# Mutations in an antibody Fv designed against IbaG/YrbA

Target, the acid stress-induced BolA-like protein IbaG/YrbA from Pleionea mediterranea: MAPEEIKQILEQAFDGADVAADGDGSHFKVRLVSETFDGLRPVKKQQMVYQVLNDHIKSGAIHALSIETYTPQEWEKASKLQLG

Starting Fv: VH: EVQLQESGPSLVKPSQTLSLTCSVTGDSVTSREWSWIRKFPGNKLEYMGYIGRKGDTFYHPSLKSRISITRDTSKNQHYLQLSSVTTEDTATYYCANGQLSYWGEGTLVTVSA VL: DIVLTQSPATLSVTPGDSVSLSCRASQSILMFLHWYQQKSHESPRLLIKYADVLESGIPSRFSGSGSGTDFTLSINSVETEDFGMYFCQQSRTKNKTFGGGTKLEIK

Here is the predicted structure of the unmutated complex.
Amino acid sequence: MAPEEIKQILEQAFDGADVAADGDGSHFKVRLVSETFDGLRPVKKQQMVYQVLNDHIKSGAIHALSIETYTPQEWEKASKLQLG
Amino acid sequence: EVQLQESGPSLVKPSQTLSLTCSVTGDSVTSREWSWIRKFPGNKLEYMGYIGRKGDTFYHPSLKSRISITRDTSKNQHYLQLSSVTTEDTATYYCANGQLSYWGEGTLVTVSA
Amino acid sequence: DIVLTQSPATLSVTPGDSVSLSCRASQSILMFLHWYQQKSHESPRLLIKYADVLESGIPSRFSGSGSGTDFTLSINSVETEDFGMYFCQQSRTKNKTFGGGTKLEIK
């Protein structure tokens, strides 16, 4: 399974989300930036992403997945720290 | 806190264009996705569409030929235009954010000859 | 198009009763289901988002459950202020749709 396929699935499920996906065929990392996550606890945000990808995880197409979720406001702050 | 207020005519004649304004306070009109929703007599709600943070739009398929959602950053407003209206477009019109968690008060628009 | 079917259409209860309102989707919408209350002459008010997350400021007597196609809004011990219309709404797709509503009225 290619990272671009994961990115497209997540973009379709999280309307308006900025999604980045990367991976080496065994381990995949995703970052989602979306207003969808406003007011949600970290556990709920992670569960939402897992549920969207559940069929691919169960089939073994995704072996391991690291998830980062942000609101646009949280990402603006987080991205500034990364640039510094 | 985000506040939304609809404004525009309450009476529109058939075949004319319905034009509504949503004034946004407490946030920038470019910082969020903004939606329009209408409620028909009989309590039927219809999602009409949105304008996204980057100016991209989505329109309900049944309205796509007649609807336009735009914004003006200098006035901090977004707009609904619905062309060629009929009496079936009589409804209460609401603006809301993209997550539909902040709603304006709504404005009743009657389409009548 | 994703159709949301709400039942019952009308629910007549006495304050203090506990009630459940149903919303059924024509296809899986995962957890992308939201519940709104609308009282006469008011705008819709978000109660529950993403099936089971209580919106800030909403009383804890409201709760949501379900995933996939079957969803429930529960009100534990209905208060007089709870009477009005209740709508479900899906955001699984850009073409968001609403259910037809359930009217909660005093018996």

The site comprised helical target residues Gln12, Ala13, Glu35, Thr36, Lys44, Met48, Gln51, Val52 and Pro72, and loop residues Phe14, Asp15, Gly16, Asp38 and Leu40. Antibody residues are marked HC (heavy chain) or LC (light chain) and numbered sequentially along each chain; unmarked residues belong to the target.

All structures and binding effects described here were computed, and none was measured. Each trial was made on the best design so far, called the template, which was initially the starting Fv.

## Trial 1: HC Arg32 to Tyr and LC Asp52 to Tyr

The predicted effect of mutating HC Arg32 (CDR-H1) and LC Asp52 (CDR-L2) to Tyr was strongly negative. HC Tyr32 lay against Glu35, as the arginine had. LC Tyr52 packed on Lys44 and hydrogen-bonded to it and Gln47, but the aspartate's salt bridge to Lys44 was gone. Both mutations removed a charge complementary to the target, and their costs could not be separated.

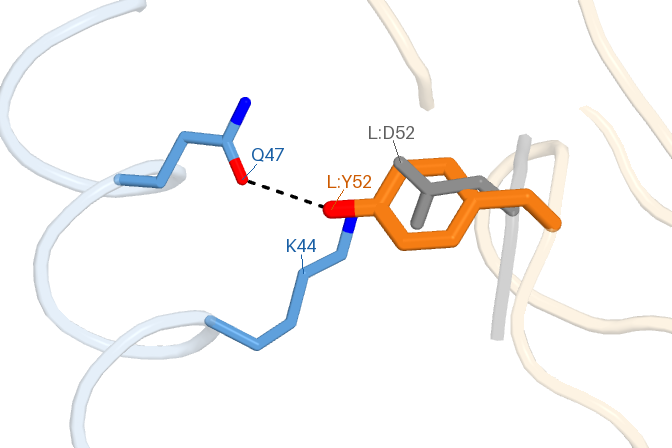
LC Asp52 to Tyr beside Lys44 and Gln47, with the old side chain gray, the new one orange and target residues blue. Each close-up shows one of several predicted models, with close polar atoms joined by dashes; the text follows the consensus of the predictions, so the two can differ.

## Trial 2: HC Gln99 to Tyr

Predicted affinity went down for the HC Gln99 to Tyr variant. This CDR-H3 position kept its packing on Glu35 and added packing and a hydrogen bond with Asp38. The extra contacts did not explain the decline.

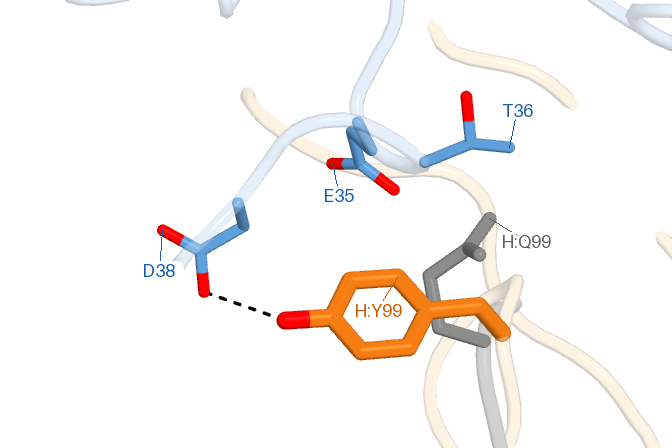
HC Gln99 to Tyr with Glu35, Thr36 and Asp38.

## Trial 3: LC Val53 to Lys

Versus the template, LC Val53 to Lys was predicted to bind far worse. The CDR-L2 valine had rested on Leu40 and Lys44, whereas the lysine could not be placed with confidence. A longer side chain may have fitted poorly here, perhaps with added repulsion from Lys44.

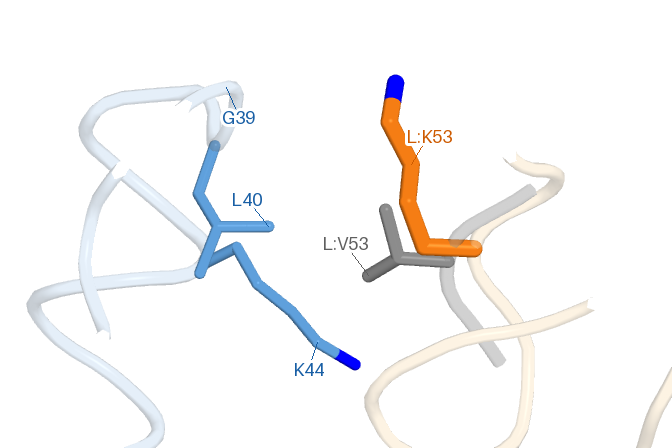
LC Val53 to Lys with Gly39, Leu40 and Lys44.

## Trial 4: LC Arg92 to His

Given LC Arg92 to His, the variant was expected to roughly equal the template in binding. The arginine in CDR-L3 had only grazed Ala13, and histidine brushed Gln12 and Ala13, suggesting a peripheral position. The template kept arginine.

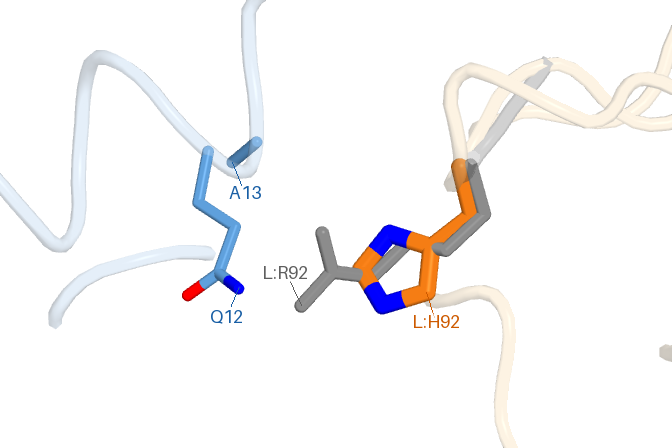
LC Arg92 to His with Gln12 and Ala13.

## Trial 5: LC Lys49 to Asn

Modelled binding deteriorated after LC Lys49 was changed to Asn. This framework lysine had donated a hydrogen bond to the backbone of Asp38. Asparagine made no stable target contact, probably because it was too short to span the gap.

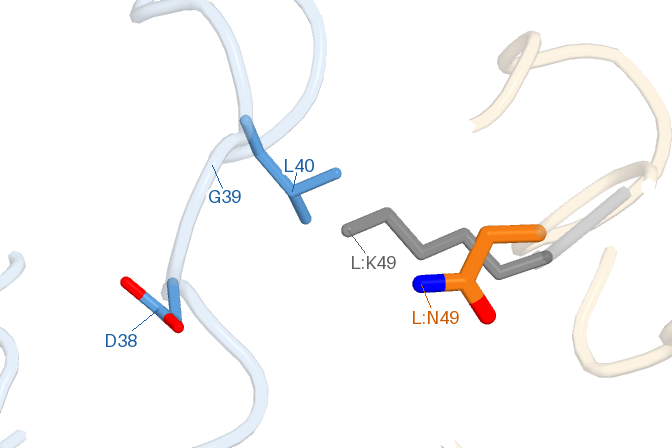
LC Lys49 to Asn with Asp38, Gly39 and Leu40.

## Trial 6: HC Gly52 to Arg

Swapped into the template, HC Gly52 to Arg boosted predicted binding. The CDR-H2 glycine had made no lasting contact, while arginine packed on Gly16 and formed a salt bridge with Asp15. LC Phe32 also gained contact with Ala13. Filling the space beside this target loop plausibly helped. The variant became the template.

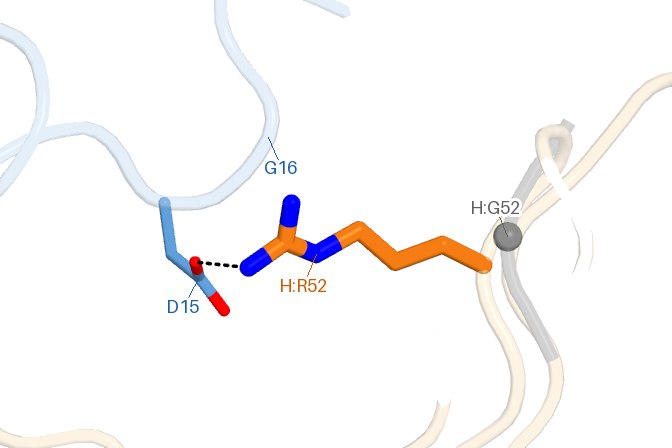
HC Gly52 to Arg with Asp15 and Gly16.

## Trial 7: LC Val53 to Leu

The computed effect of LC Val53 to Leu on binding was strongly negative. Leucine touched Leu40 and Lys44 just as valine had, but LC Phe32 lost its contact with Ala13. Since even an uncharged replacement was costly, the compact, beta-branched shape of valine seemed to matter.

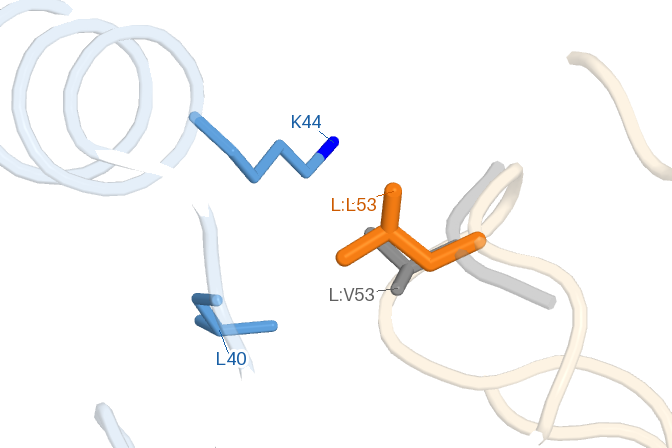
LC Val53 to Leu with Leu40 and Lys44.

## Trial 8: HC Glu33 to Gln and LC Leu30 to Ile

Predicted affinity went up for the variant combining HC Glu33 to Gln with LC Leu30 to Ile. In CDR-H1, the glutamate had placed a negative charge near Asp15; neutral glutamine removed it, and the position gained a backbone hydrogen bond with Glu35. In CDR-L1, isoleucine extended the leucine's packing on Val52 to include Gln51. Either mutation could have contributed, and both entered the template.

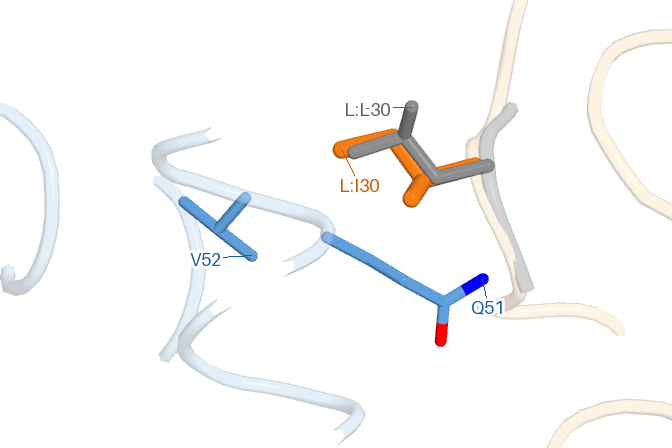
LC Leu30 to Ile with Gln51 and Val52.

## Trial 9: HC Tyr50 to Leu

HC Tyr50 to Leu was predicted to bind about as well as the template. The CDR-H2 tyrosine had hydrogen-bonded to Asp15, which leucine scarcely reached. Contacts from HC Arg52 to Gly16 and from HC Gln99 to the Glu35 backbone also lapsed. The tyrosine's hydrogen bond appeared dispensable, though the template was left unchanged.

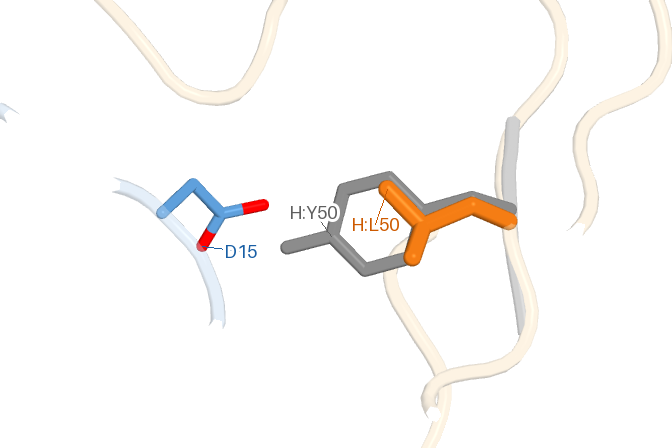
HC Tyr50 to Leu with Asp15.

## Trial 10: LC Tyr50 to Ile

With LC Tyr50 changed to Ile, the variant was expected to fall short of the template in binding. The CDR-L2 tyrosine had packed on Thr36, Leu40 and Met48 and made a backbone hydrogen bond with Lys44. Isoleucine touched Thr36, Lys44 and Met48 but lost Leu40 and that bond. Elsewhere, LC Lys96 gained a salt bridge to Asp15 and HC Gln99 lost its bond to Glu35. The broad ring probably covered this largely nonpolar patch better.

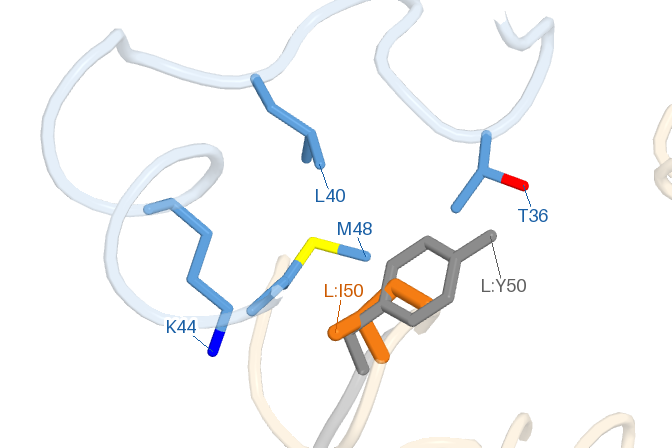
LC Tyr50 to Ile with Thr36, Leu40, Lys44 and Met48.

## Trial 11: HC Lys54 to Arg

Predicted binding remained comparable after HC Lys54 to Arg. This CDR-H2 lysine had paired with Asp18 in the starting design but had no persistent contact in the template. Arginine found none either and was not kept.

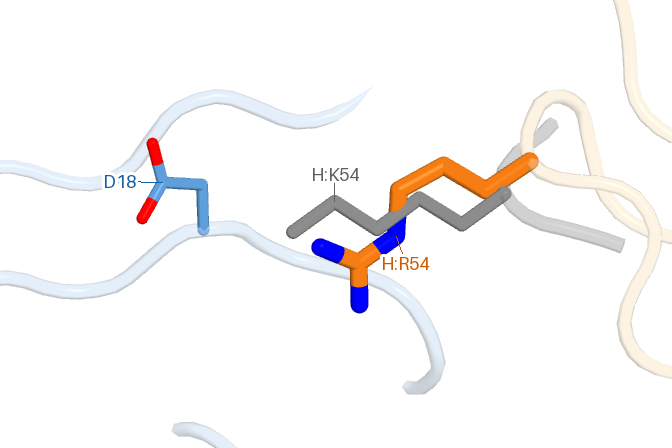
HC Lys54 to Arg with Asp18.

## Trial 12: LC Lys94 to Gly

Introduced into the template, LC Lys94 to Gly impaired modelled binding. The CDR-L3 lysine had lain against Asp15, with which glycine made only marginal contact. The loss of packing and positive charge beside the aspartate, or a more flexible loop, could have been responsible.

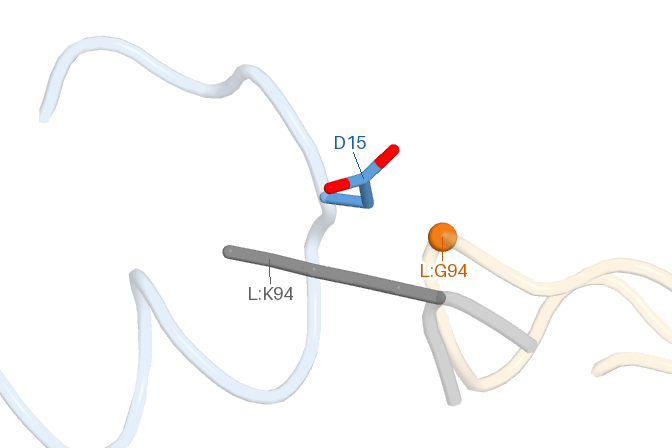
LC Lys94 to Gly with Asp15.

## Trial 13: HC Tyr50 to Phe

The predicted effect of HC Tyr50 to Phe was essentially neutral. Without the hydroxyl, the hydrogen bond to Asp15 gave way to a glancing contact, while LC Arg92 gained a hydrogen bond to the Gln12 backbone. As with leucine, a bulky nonpolar residue seemed sufficient. Tyrosine stayed in the template.

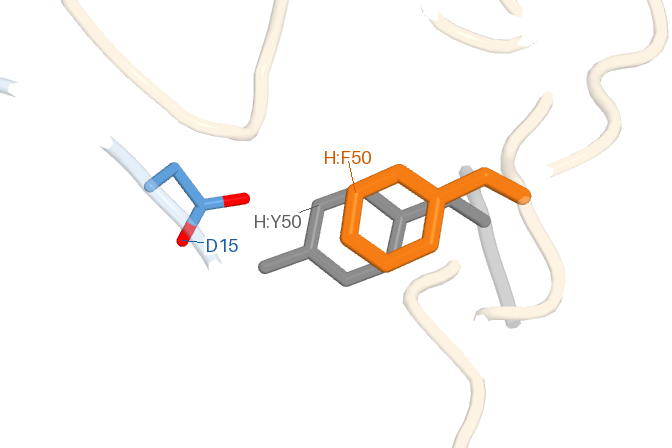
HC Tyr50 to Phe with Asp15.

## Trial 14: HC Gln99 to Asn and LC Lys49 to His

Predicted affinity dropped sharply for HC Gln99 to Asn together with LC Lys49 to His. The glutamine had packed on Glu35 and bonded to its backbone, and the lysine had packed on Leu40 and bonded to the Asp38 backbone. Neither shorter replacement held a target contact. A new salt bridge from HC Arg32 to Asp38 and a hydrogen bond from LC Tyr50 to the Thr36 backbone did not compensate. Lost reach was a likely cause, although each mutation's share was unknown.

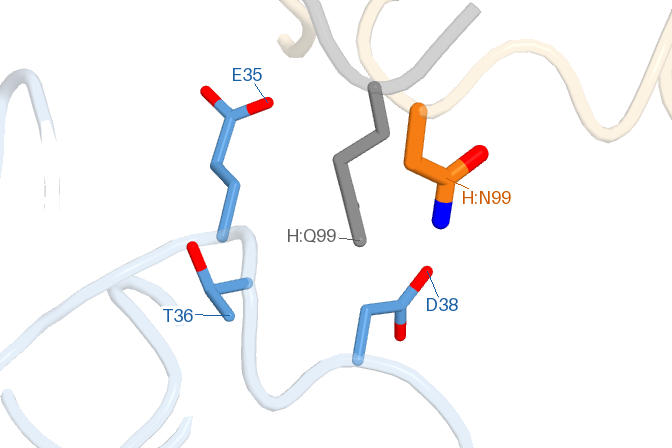
HC Gln99 to Asn with Glu35, Thr36 and Asp38.

## Trial 15: HC Arg52 to Leu

Relative to the template, HC Arg52 to Leu was predicted to bind better. Leucine retained the packing on Gly16 but gave up the salt bridge to Asp15. LC Lys96 now paired with Asp15 and HC Arg53 packed on Glu35, while HC Gln99 lost its bond to Glu35 and LC Lys94 its packing on Asp15. HC position 52 thus appeared to need bulk against Gly16 more than charge. This variant became the template.

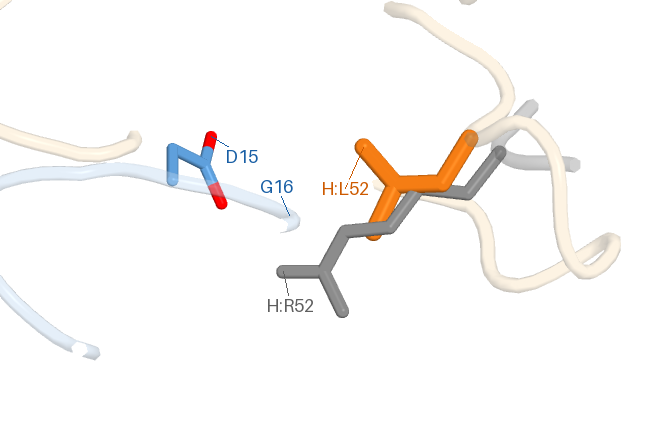
HC Arg52 to Leu with Asp15 and Gly16.

## Trial 16: HC Ser31 to Tyr

Given HC Ser31 to Tyr, the variant was expected to bind much like the template. The CDR-H1 serine had skimmed Glu35, and tyrosine made similarly faint contacts with Glu35, Gln73 and Glu76. HC Arg53 exchanged its packing on Glu35 for a salt bridge with Asp18. Extra size at this edge apparently offered little, and serine was retained.

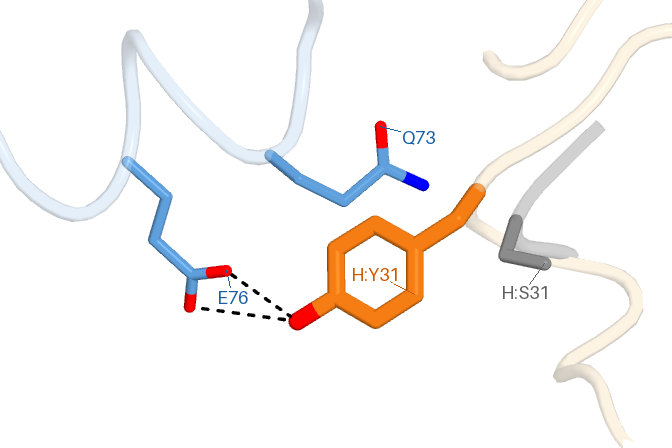
HC Ser31 to Tyr with Gln73 and Glu76.

## Trial 17: HC Tyr50 to Ile and LC Val53 to His

Computed binding deteriorated after HC Tyr50 to Ile and LC Val53 to His. Isoleucine lost the tyrosine's packing and hydrogen bond with Asp15, and histidine kept the valine's contact with Leu40 but not Lys44. HC Arg53 also left Glu35. The result fitted the earlier sensitivity of LC position 53 but could not be assigned to one mutation.

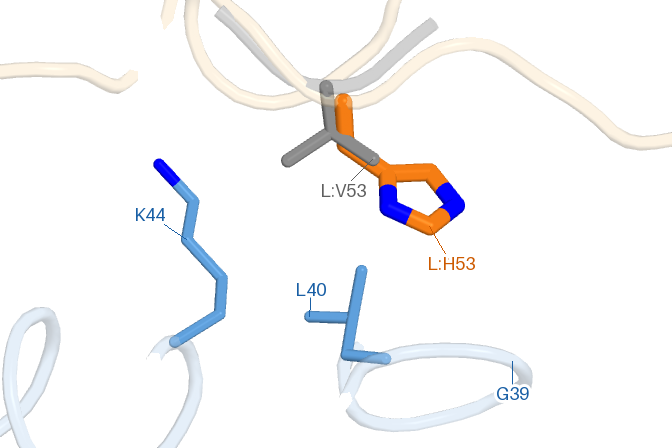
LC Val53 to His with Gly39, Leu40 and Lys44.

## Trial 18: HC Tyr50 to Ser

Placed in the template, HC Tyr50 to Ser impaired predicted binding. Serine had neither the tyrosine's packing nor its hydrogen bond with Asp15. HC Gln33 gained a bond to Asp15, but contacts were lost from LC Lys94 to Asp15, HC Arg53 to Glu35 and LC Met31 to Gln51. Since leucine and phenylalanine had been tolerated in an earlier template, the loss of bulk was the likelier cause.

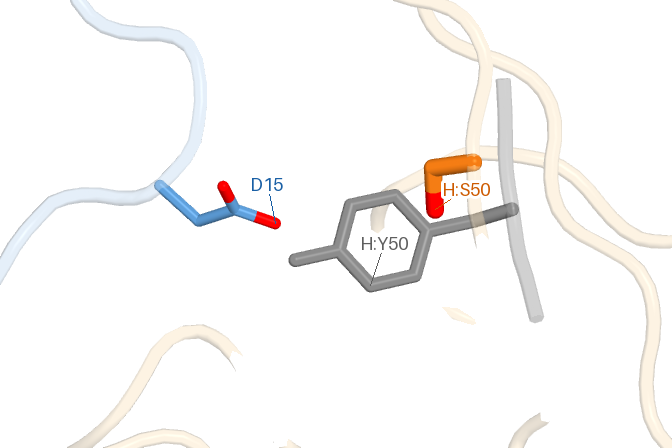
HC Tyr50 to Ser with Asp15.

## The final design

The best design came from trial 15 and differed from the start by HC Glu33 to Gln, HC Gly52 to Leu and LC Leu30 to Ile. It was predicted to bind far better than the starting Fv, with a confidently modelled interface.

Final Fv: VH: EVQLQESGPSLVKPSQTLSLTCSVTGDSVTSRQWSWIRKFPGNKLEYMGYILRKGDTFYHPSLKSRISITRDTSKNQHYLQLSSVTTEDTATYYCANGQLSYWGEGTLVTVSA VL: DIVLTQSPATLSVTPGDSVSLSCRASQSIIMFLHWYQQKSHESPRLLIKYADVLESGIPSRFSGSGSGTDFTLSINSVETEDFGMYFCQQSRTKNKTFGGGTKLEIK

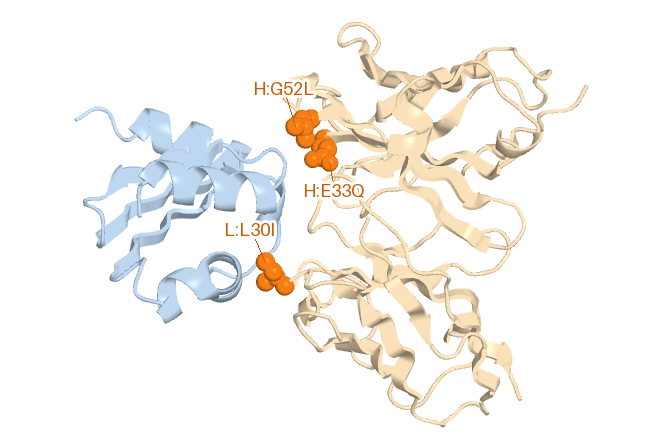
The final complex, with the target pale blue, the Fv pale orange and side chains differing from the start as orange spheres.

## What the predictions favored

Around Asp15, the predictions favored positive or neutral partners: LC Lys94 and LC Lys96 formed salt bridges, and neutral HC Gln33 arrived in a beneficial pair with LC Ile30. HC position 52 did best with leucine against Gly16. HC position 50 accepted Tyr, Phe or Leu, but serine was unfavorable.

The light chain carried the nonpolar contacts. LC Ile30, LC Met31 and LC Phe32 together covered Ala13, Phe14, Met48, Gln51 and Val52. Aromatic LC Tyr50 was preferred over Thr36, Leu40 and Met48, and compact LC Val53 against Leu40 and Lys44. Beside them, the long LC Lys49 reached the Asp38 backbone, and acidic LC Asp52 paired with Lys44, although the latter was never tested alone.

The predictions argued against enlarging LC Val53, shortening LC Lys49 or LC Lys94, and placing tyrosine at HC position 99. Mutations at the peripheral HC positions 31 and 54 and LC position 92 made little predicted difference.